# Interface changes in a minibinder against a SLOG family protein from *Ruminococcus*

## The starting design

The target is a SLOG family protein from *Ruminococcus*; the sequence shown may be one domain of it. The binder is a 91-residue helical minibinder. All structures and binding effects described here are computational predictions, and none has been tested by experiment.

Target sequence: MRIAIVGSRNLTVSMETLEKVLPWYTDEILSGGARGIDSCAKQYAKMKNMKYIEYLPEYEKYGRSAPLVRNIKLIVDSPMVYAFWDGKSRGTKYVISNCRKMGIPCKVFLLIDDDYTEVTPLD

Starting binder sequence: ESLEEKFERLFEEFKARMKKVFAEIPDEDELEDAVFELFQDFFVALIMAAKRDAEENGLSEEEFRRTMDLAEDFFVKFLAVYEELRRKRRQ

The two are predicted to dock like this:
């Protein structure tokens, strides 16, 4: 199954946590190719010998909107999204909100006291 | 109504909303927040229209990608509208 992993550039997630929360049938990882959570996703895909696809921002085409366009393209290609969020990042908030608007399943893991806890993305 | 005609309708609607936001919001930080919301809402609307069209017509993945390219072209047109409005405001 193809899974998108999203999150902020200033957060990390351990390989142990990713192994614990991701479905056992995961065989392909999509990411935005940024630092932080995206880098952790890349490392995990490499460690597990999974197919890995990066969606990079196209700044020459979209200017300041490039990350927005990249994130929506990533979401629409993903049957399932895993978001790692500090509760504050606007970029990750927008991904979660857009998944809801687009009817794309999104599991949200909120960082509380250095641990990620799955939460229900309501409202 | 074709998908392209639907995109034209969405574009004209969102262009009008962008003009209204520029006319009604004098504060630069509030303006940029409203603009960013319009960018997201417009692109999501385009993508959702493309997705519905693909489902209704049984499009292949490759055919869907071409409709996505068309949606992206409309989004680039919308960015040009923003740049023109921004240029006028600075004067």
């Amino acid at each position: 199954m193809r899974i998108a992993i999203v999150g902020s550039r200033n957060l990390t997630v351990s390989m142990e946590t990713l192994e614990k929360v991701l479905p056992w049938y995961t065989d392909e990882i999509l990411s935005g190719g940024a630092r932080g959570i995206d880098s952790c996703a890349k490392q995990y895909a490499k460690m597990k010998n999974m197919k890995y696809i990066e969606y990079l921002p196209e700044y020459e085409k979209y200017g300041r909107s490039a990350p927005l366009v990249r994130n929506i393209k990533l979401i629409v290609d993903s049957p399932m999204v895993y978001a790692f969020w500090d509760g504050k990042s606007r970029g990750t908030k927008y991904v979660i909100s857009n998944c809801r608007k687009m009817g794309i399943p999104c599991k949200v893991f909120l960082l509380i006291d250095d641990d990620y806890t799955e939460v229900t993305p309501l409202d | 109504e074709s998908l392209e005609e639907k995109f034209e309708r969405l574009f004209e609607e969102f262009k009008a909303r962008m003009k209204k936001v520029f006319a009604e919001i004098p504060d630069e930080d509030e303006l940029e927040d409203a603009v960013f919301e319009l960018f997201q809402d417009f692109f999501v609307a385009l993508i959702m229209a493309a997705k519905r069209d693909a489902e209704e017509n049984g499009l292949s993945e490759e055919e869907f990608r071409r409709t996505m390219d068309l949606a992206e072209d409309f989004f680039v047109k919308f960015l040009a509208v923003y740049e023109e409005l921004r240029r006028k405001r600075r004067q």

The binder meets the target mainly through its second and third helices. In the model, a nonpolar group on helix 2 lies against the target's helices: binder Phe36 meets target Leu68 and Tyr94, Phe43 meets target Val69, Ile72 and Lys73, and Val44, Ile47 and Met48 reach target Ile72, Val76 and Met102 respectively. On helix 3, binder Phe75, Val76 and Leu79 gather around target Tyr62.

Charged residues surround this core. Binder Glu32, Asp33 and Asp41 form salt bridges with target Arg64, Arg90 and Lys101. Binder Glu72 pairs with target Lys61 and Lys73 and also hydrogen-bonds to target Tyr62. Each mutant below is compared with the best design so far, which is replaced only when a mutant ranks better.

## 1. E4Y/E32D

This mutant carries two changes. Binder Glu4, on helix 1, has no steady contact with the target. Binder Glu32, on helix 2, forms a salt bridge with target Arg64.

The predicted effect is neutral, and the starting design remains the best design so far. Tyr4 still finds no steady partner, and Asp32 loses the salt bridge, probably because its side chain is shorter. Elsewhere, binder Glu72 gains contact with target Tyr62. Either the lost salt bridge matters little in the model or something else offsets it; the paired changes cannot settle which.

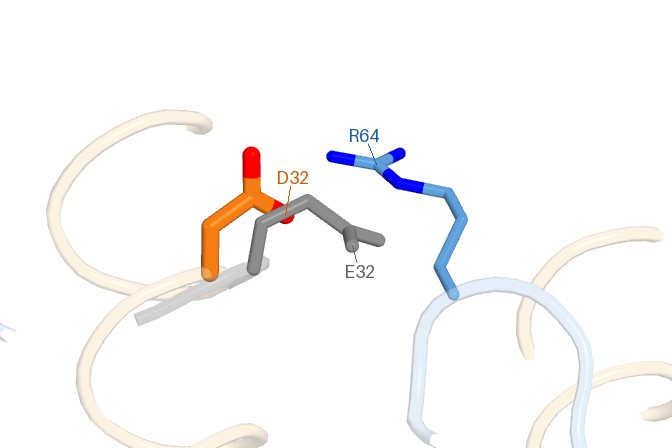
Close-up of E32D, with the old side chain in gray, the new one in orange and target Arg64 in blue. Here and below, any dashes link polar atoms that lie close in one sampled model; the discussion ignores those that don't recur across predictions.

## 2. F75M

Binder Phe75 sits on helix 3, where its aromatic ring lies against target Tyr62, Ser65 and Val69. The change swaps the ring for a flexible, unbranched side chain that is still nonpolar.

The mutant ranks far worse, so Phe75 stays. Met75 keeps target Tyr62 and Val69 but loses Ser65. On helix 2, binder Phe43, Val44 and Ile47 lose their contacts with target Lys73, Ile72 and Val76, while a few new contacts form around target Tyr62, Arg64 and Ser65. A likely reason is that methionine cannot replace the broad, rigid face of the phenylalanine ring.

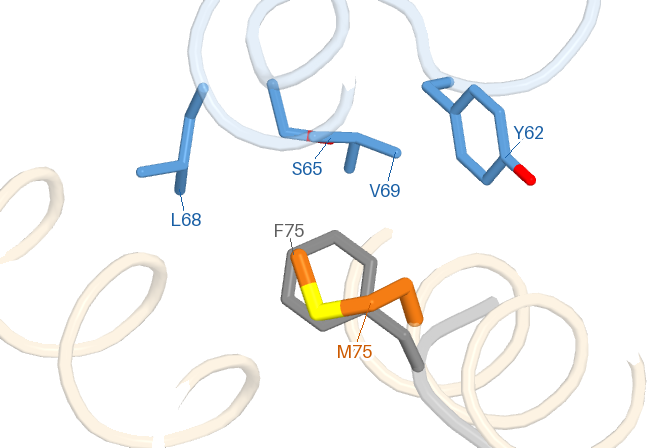
Close-up of F75M beside target Tyr62, Ser65, Leu68 and Val69.

## 3. F64Y

Binder Phe64 is on helix 3 at the edge of the interface, with only a light contact to target Val76. The change keeps the aromatic ring and adds a polar hydroxyl group.

This mutant scores above the starting design and becomes the best design so far, carrying Tyr64 forward. Its listed contact is still the same light touch on target Val76, so the contacts do not explain the gain. An edge position may simply accommodate a polar group more easily than a buried one would.

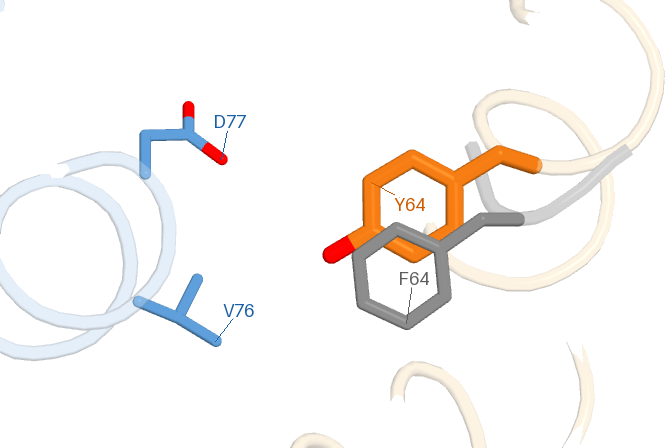
Close-up of F64Y, with target Val76 and Asp77 drawn.

## 4. M48F

Binder Met48, on helix 2, rests against target Met102. The change replaces a flexible nonpolar side chain with a bulkier aromatic one.

Predicted binding is much weaker, and Met48 is kept. Phe48 still reaches target Met102, so the direct contact survives. Binder Phe43 gains target Leu68, but binder Gln40 loses its hydrogen bond to target Asn98. The larger, stiffer ring may be harder to accommodate here, at the expense of neighboring contacts.

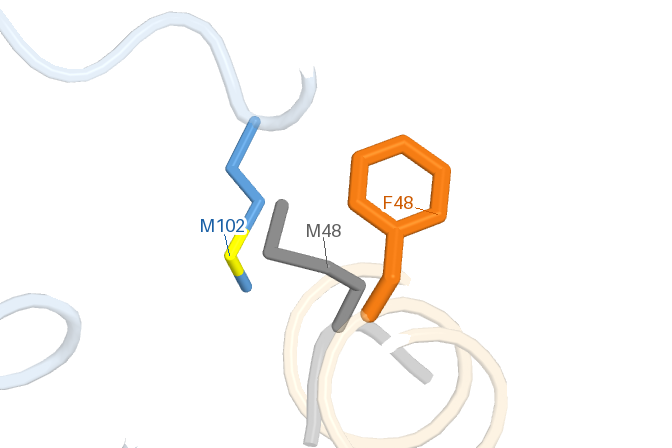
Close-up of M48F against target Met102.

## 5. F36Y/Y82K

Binder Phe36, on helix 2, lies against target Leu68 and Tyr94. Binder Tyr82, on helix 3, has only a light contact with target Arg64 in the best design so far. The first change adds a hydroxyl to an aromatic ring; the second replaces an aromatic residue with a positively charged one.

The pair ranks level with the best design so far and is not carried forward. Tyr36 retains both target contacts, as its conserved ring would suggest. Lys82 places a positive charge near that of target Arg64, which is unfavorable in principle, yet no overall penalty appears. Whether one change offsets the other remains unknown.

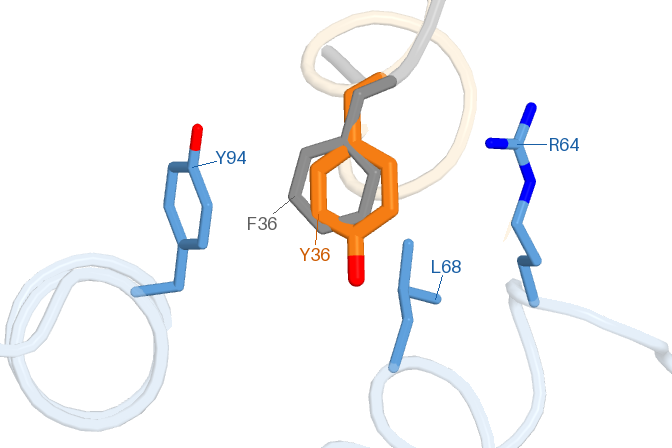
Close-up of F36Y, with target Arg64, Leu68 and Tyr94 drawn.

## 6. E72W

Binder Glu72, on helix 3, is a hub of polar contacts. It forms salt bridges with target Lys61 and Lys73, hydrogen-bonds to target Tyr62, and lies along the side chain of Lys73. The change removes its negative charge and introduces a large aromatic side chain.

The change is predicted to be very harmful, and Glu72 remains. The model does not settle on a reliable placement for this mutant, so its new contacts cannot be read. The probable cause is the loss of a negative charge that had been shared between two target lysines.

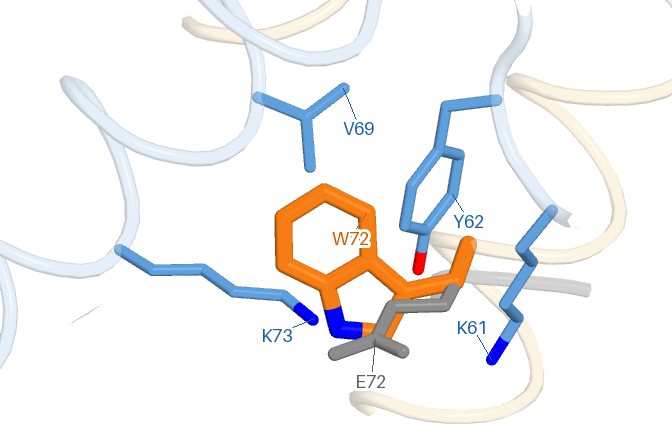
Close-up of E72W near target Lys61, Tyr62, Val69 and Lys73.

## 7. F43M

Binder Phe43 lies near the middle of the helix 2 surface, touching target Val69, Ile72 and Lys73. The change keeps the site nonpolar but removes the ring.

The mutant ranks worse, a plain loss rather than a large one, and Phe43 stays. Met43 holds on to target Ile72 but no longer reaches Val69 or Lys73. The slimmer side chain probably covers less of this surface than phenylalanine does.

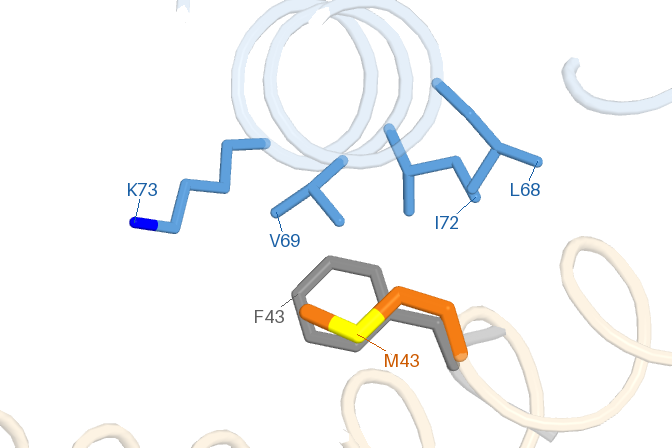
Close-up of F43M among target Leu68, Val69, Ile72 and Lys73.

## 8. V44Y

Binder Val44, on helix 2, fits against target Ile72 and Met102. The change exchanges a compact nonpolar side chain for a much larger one that carries a hydroxyl.

The predicted effect is strongly negative, and Val44 is retained. Tyr44 touches target Met102 but loses Ile72. Binder Ile47, Met48 and Glu72 also lose contacts with target Val76, Met102 and Lys73. In partial exchange, binder Asp33 gains a hydrogen bond to target Tyr94, while Phe39 and Gln40 reach target Leu68 and Ile72. The added bulk probably disturbs a closely fitted part of the interface.

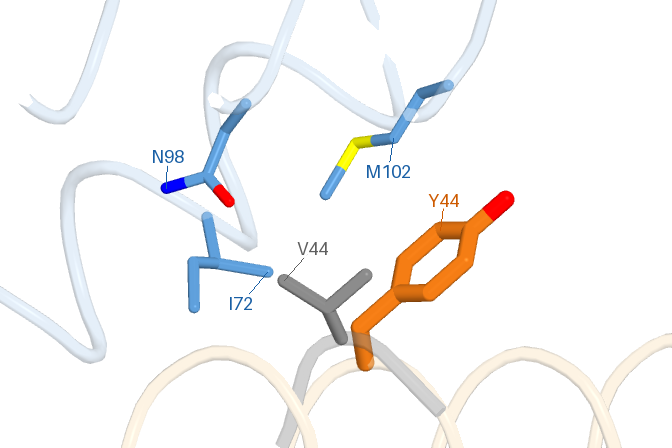
Close-up of V44Y, with target Ile72, Asn98 and Met102 drawn.

## 9. F43Y

This mutant returns to binder Phe43 and its contacts with target Val69, Ile72 and Lys73. Here the ring is kept and a hydroxyl is added.

Again the mutant scores below the best design so far, by a plain margin, and Phe43 stays. Tyr43 keeps target Val69 and Ile72 but loses Lys73. Binder Ile47, Glu72 and Val76 also lose contacts, while new ones form with target Tyr62, Arg64 and Ser65. The hydroxyl may be poorly suited to a largely nonpolar site, so an aromatic ring alone does not seem to be enough.

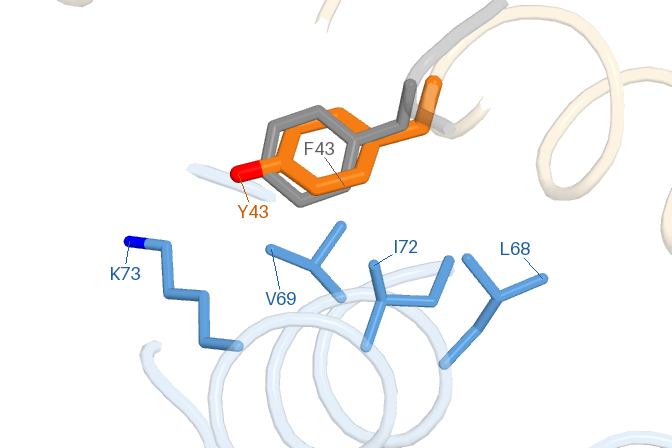
Close-up of F43Y among target Leu68, Val69, Ile72 and Lys73.

## 10. K51E

Binder Lys51 lies farther along helix 2, in light contact with target Val76 and Ile104. The change reverses its charge from positive to negative.

Predicted binding is much weaker, and Lys51 is kept. Glu51 still grazes target Val76 but loses Ile104. Binder Ile47 gains target Met102, whereas Phe43 loses target Lys73. These small shifts do not fully explain so large a drop. One possibility is that a negative charge is unwelcome near target Asp77, the neighbor of Val76 in sequence.

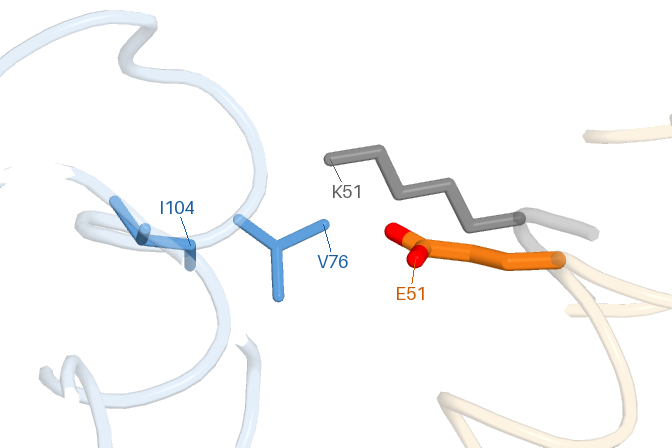
Close-up of K51E, with target Val76 and Ile104 drawn.

## 11. M68I

Binder Met68, on helix 3, makes only a light contact with target Val76. The change substitutes a shorter, branched side chain that is also nonpolar.

There is no clear difference in rank, and Met68 remains. Ile68 has no steady contact with the target. Since the original contact was already slight, its loss would be expected to cost little.

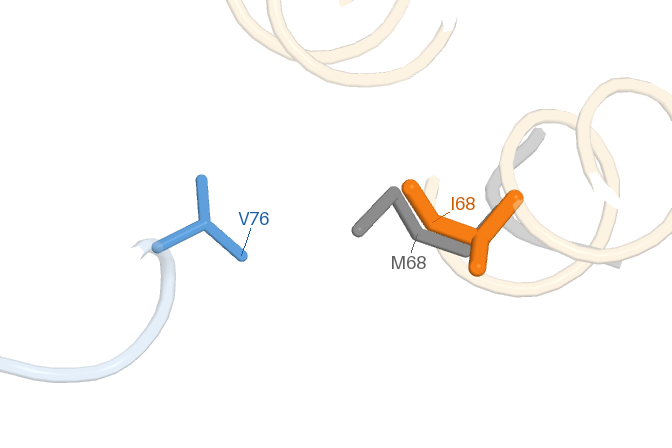
Close-up of M68I near target Val76.

## 12. L79F

Binder Leu79, on helix 3, sits against target Tyr62. The change replaces it with a larger, aromatic residue.

This mutant ranks far worse, and Leu79 stays. Phe79 loses target Tyr62 and makes only a light contact with target Ser65. The bigger ring probably does not fit in the space that leucine occupies, so extra nonpolar surface brings no benefit here.

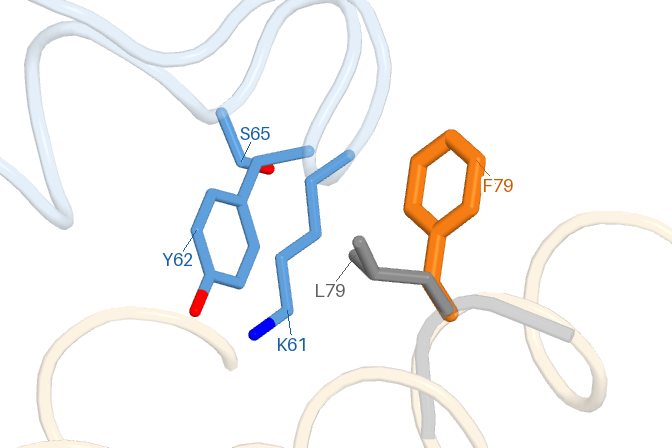
Close-up of L79F, with target Lys61, Tyr62 and Ser65 drawn.

## 13. Q40N

Binder Gln40, on helix 2, touches target Leu68 and Tyr94 and hydrogen-bonds to target Asn98. The change shortens the side chain while keeping its amide group.

The predicted effect is positive. The mutant replaces the best design so far, and Asn40 is carried forward with Tyr64. Asn40 keeps all three target partners, and binder Phe39 gains contact with target Ser65. The shorter amide may suit the site slightly better, although the direct contacts alone do not show why.

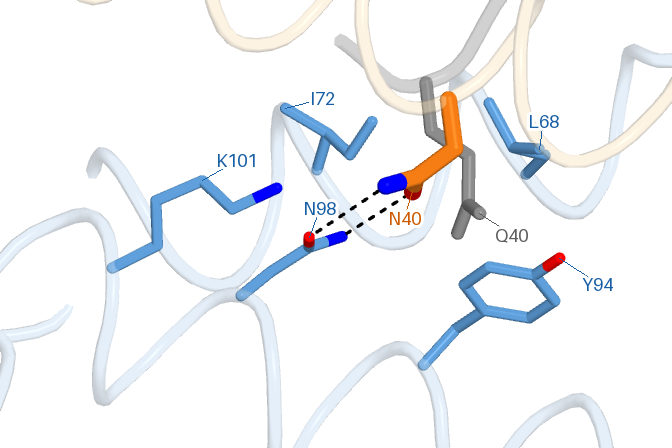
Close-up of Q40N, with target Leu68, Ile72, Tyr94, Asn98 and Lys101 drawn.

## 14. D33E/E37M

Both changes are on helix 2. Binder Asp33 forms a salt bridge with target Arg90, and binder Glu37 lightly touches target Tyr94. The first change lengthens an acidic side chain; the second replaces an acidic side chain with a nonpolar one.

Together they are predicted to be harmless but bring no gain, so neither is adopted. Glu33 keeps the salt bridge with target Arg90, consistent with its conserved charge. Met37 keeps the light contact with target Tyr94. The individual effects cannot be separated.

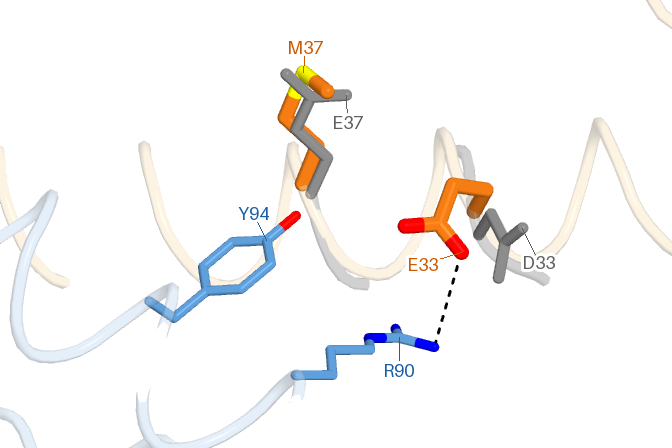
Close-up of D33E and E37M, with target Arg90 and Tyr94 drawn.

## 15. F75L

Binder Phe75 is changed again, this time to a branched nonpolar side chain. As before, the phenylalanine contacts target Tyr62, Ser65 and Val69.

The mutant ranks worse by a plain margin, and Phe75 stays. Leu75 keeps target Tyr62 and Val69 but loses Ser65, as methionine does at this position. Binder Phe43 and Val44 lose target Lys73 and Ile72, while Ile47 gains target Met102. The smaller, non-aromatic side chain probably leaves part of the phenylalanine site unfilled.

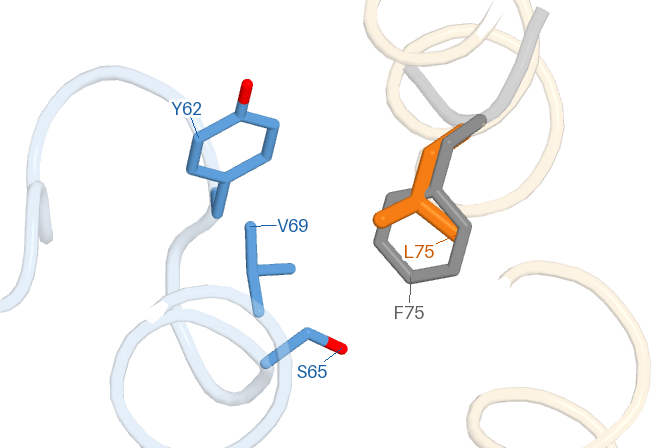
Close-up of F75L beside target Tyr62, Ser65 and Val69.

## 16. N40L

Binder Asn40 touches target Leu68 and Tyr94 and hydrogen-bonds to target Asn98. The change replaces its amide with a purely nonpolar side chain.

Predicted binding is much weaker, and Asn40 is kept. Leu40 contacts target Leu68, Ile72 and Asn98, but the hydrogen bond and the contact with Tyr94 are gone. Binder Glu72 loses its salt bridge with target Lys61, which binder Asp73 picks up; binder Phe39 and Phe43 lose target Ser65 and Lys73. The leucine side chain cannot hydrogen-bond to target Asn98, which is a likely part of the cost.

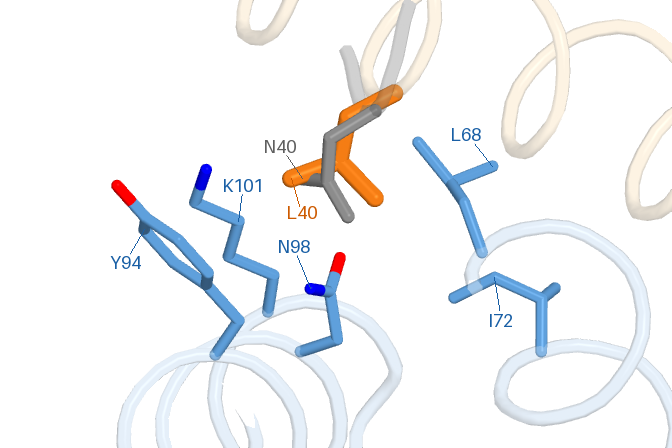
Close-up of N40L, with target Leu68, Ile72, Tyr94, Asn98 and Lys101 drawn.

## 17. F39K/I47A

Two helix 2 residues change together. Binder Phe39 lies against target Ser65, and binder Ile47 against target Val76. One nonpolar side chain becomes positively charged, and the other is cut back to a small methyl group.

The pair scores above the best design so far and takes its place, so Lys39 and Ala47 join Tyr64 and Asn40. Both new side chains touch the target only lightly: Lys39 near Ser65 and Leu68, Ala47 near Ile72 and Val76. Elsewhere, binder Lys51 makes firmer contact with target Val76, and Tyr64 gains a hydrogen bond to target Asp77. Against this, Asn40 loses Tyr94, and Glu72 comes near the like-charged target Glu58. The new contacts around Val76 and Asp77 may compensate for what is trimmed away, but the share due to each change is unknown.

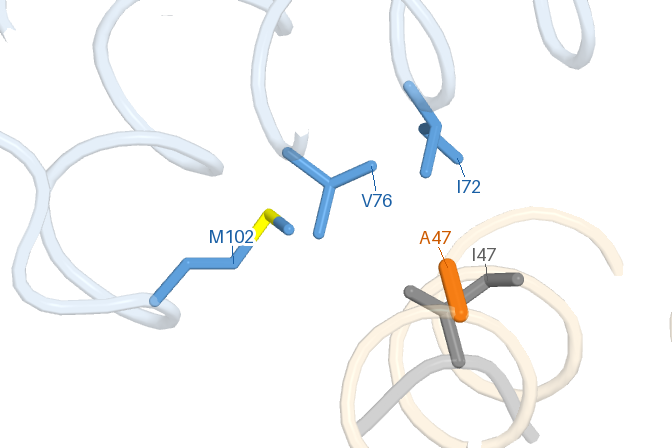
Close-up of I47A, with target Ile72, Val76 and Met102 drawn.

## 18. D41E/V44I

Binder Asp41 forms a salt bridge with target Lys101, and binder Val44 touches target Ile72 and Met102. Both changes are conservative: a longer acid and a slightly larger branched nonpolar residue.

The mutant ranks about the same, so Asp41 and Val44 stay. Glu41 loses its steady contact, but binder Glu37 forms a salt bridge with target Lys101 instead. Ile44 keeps target Ile72 and Met102 and adds Asn98 and Lys101. The replacement salt bridge may help explain the even result, though the pair does not isolate either change.

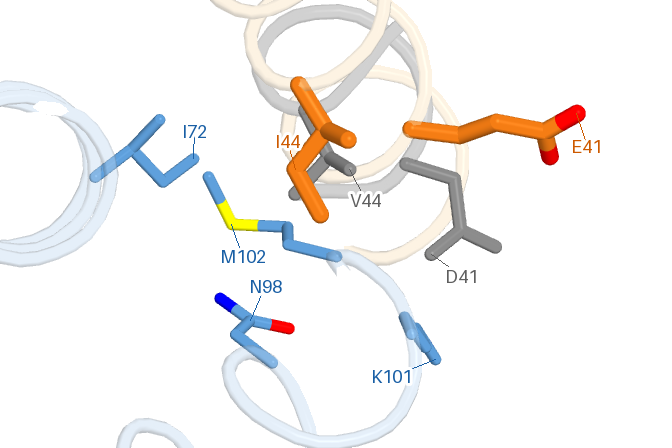
Close-up of V44I and D41E, with target Ile72, Asn98, Lys101 and Met102 drawn.

## The final design

The overall best design is the one carrying F39K, Q40N, I47A and F64Y. It ranks far better than the starting design in the predictions, and its modeled interface is confident.

Final binder sequence: ESLEEKFERLFEEFKARMKKVFAEIPDEDELEDAVFELKNDFFVALAMAAKRDAEENGLSEEEYRRTMDLAEDFFVKFLAVYEELRRKRRQ

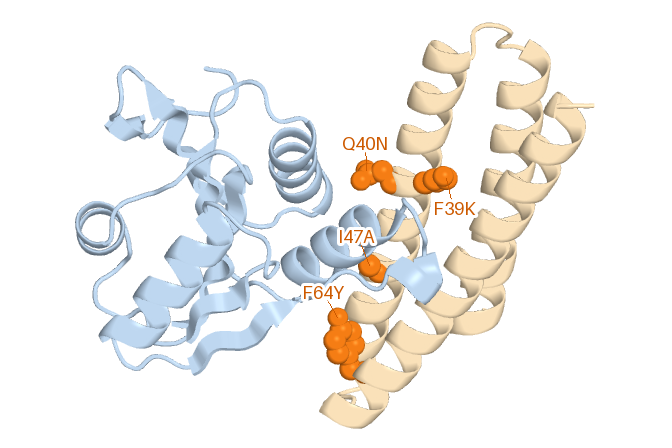
The whole final complex, with the target in pale blue, the binder in pale orange and the side chains that differ from the start shown as orange spheres.

## What this target wants from a binder

The predictions favor a nonpolar core shaped to fit target Tyr62, Leu68, Val69, Ile72, Val76 and Met102. Binder positions 43 and 75 each favor phenylalanine: methionine ranks worse at both, as do tyrosine at 43 and leucine at 75. Position 79 favors leucine over phenylalanine, position 48 favors methionine over phenylalanine, and position 44 favors a compact branched residue over tyrosine. Isoleucine at 44 appears tolerable, but it was tried only alongside D41E. Position 36 seems to accept either phenylalanine or tyrosine, with the same caution because Y82K came with it.

Polar groups matter at particular places. Position 40 favors a short amide: asparagine ranks above glutamine, and leucine far below asparagine. Glutamate at position 72 suits the pair of target lysines at 61 and 73, and tryptophan there is strongly disfavored. Position 51 favors lysine over glutamate, and position 64 favors tyrosine over phenylalanine.

Not every charged contact appears equally important. The acids at positions 32, 33, 37 and 41 face basic or polar target residues, but changes there, always made in pairs, leave the ranking about level. The benefit of lysine at 39 and alanine at 47 is likewise known only for the two together.

The main things to avoid are oversized side chains at positions 44, 48 and 79, loss of the aromatic ring at 43 or 75, a nonpolar residue at 40, and a negative charge at 51. The broader lesson is that fit outweighs sheer nonpolar bulk in these predictions, and that keeping a direct contact does not guarantee a good rank if neighboring contacts are disturbed.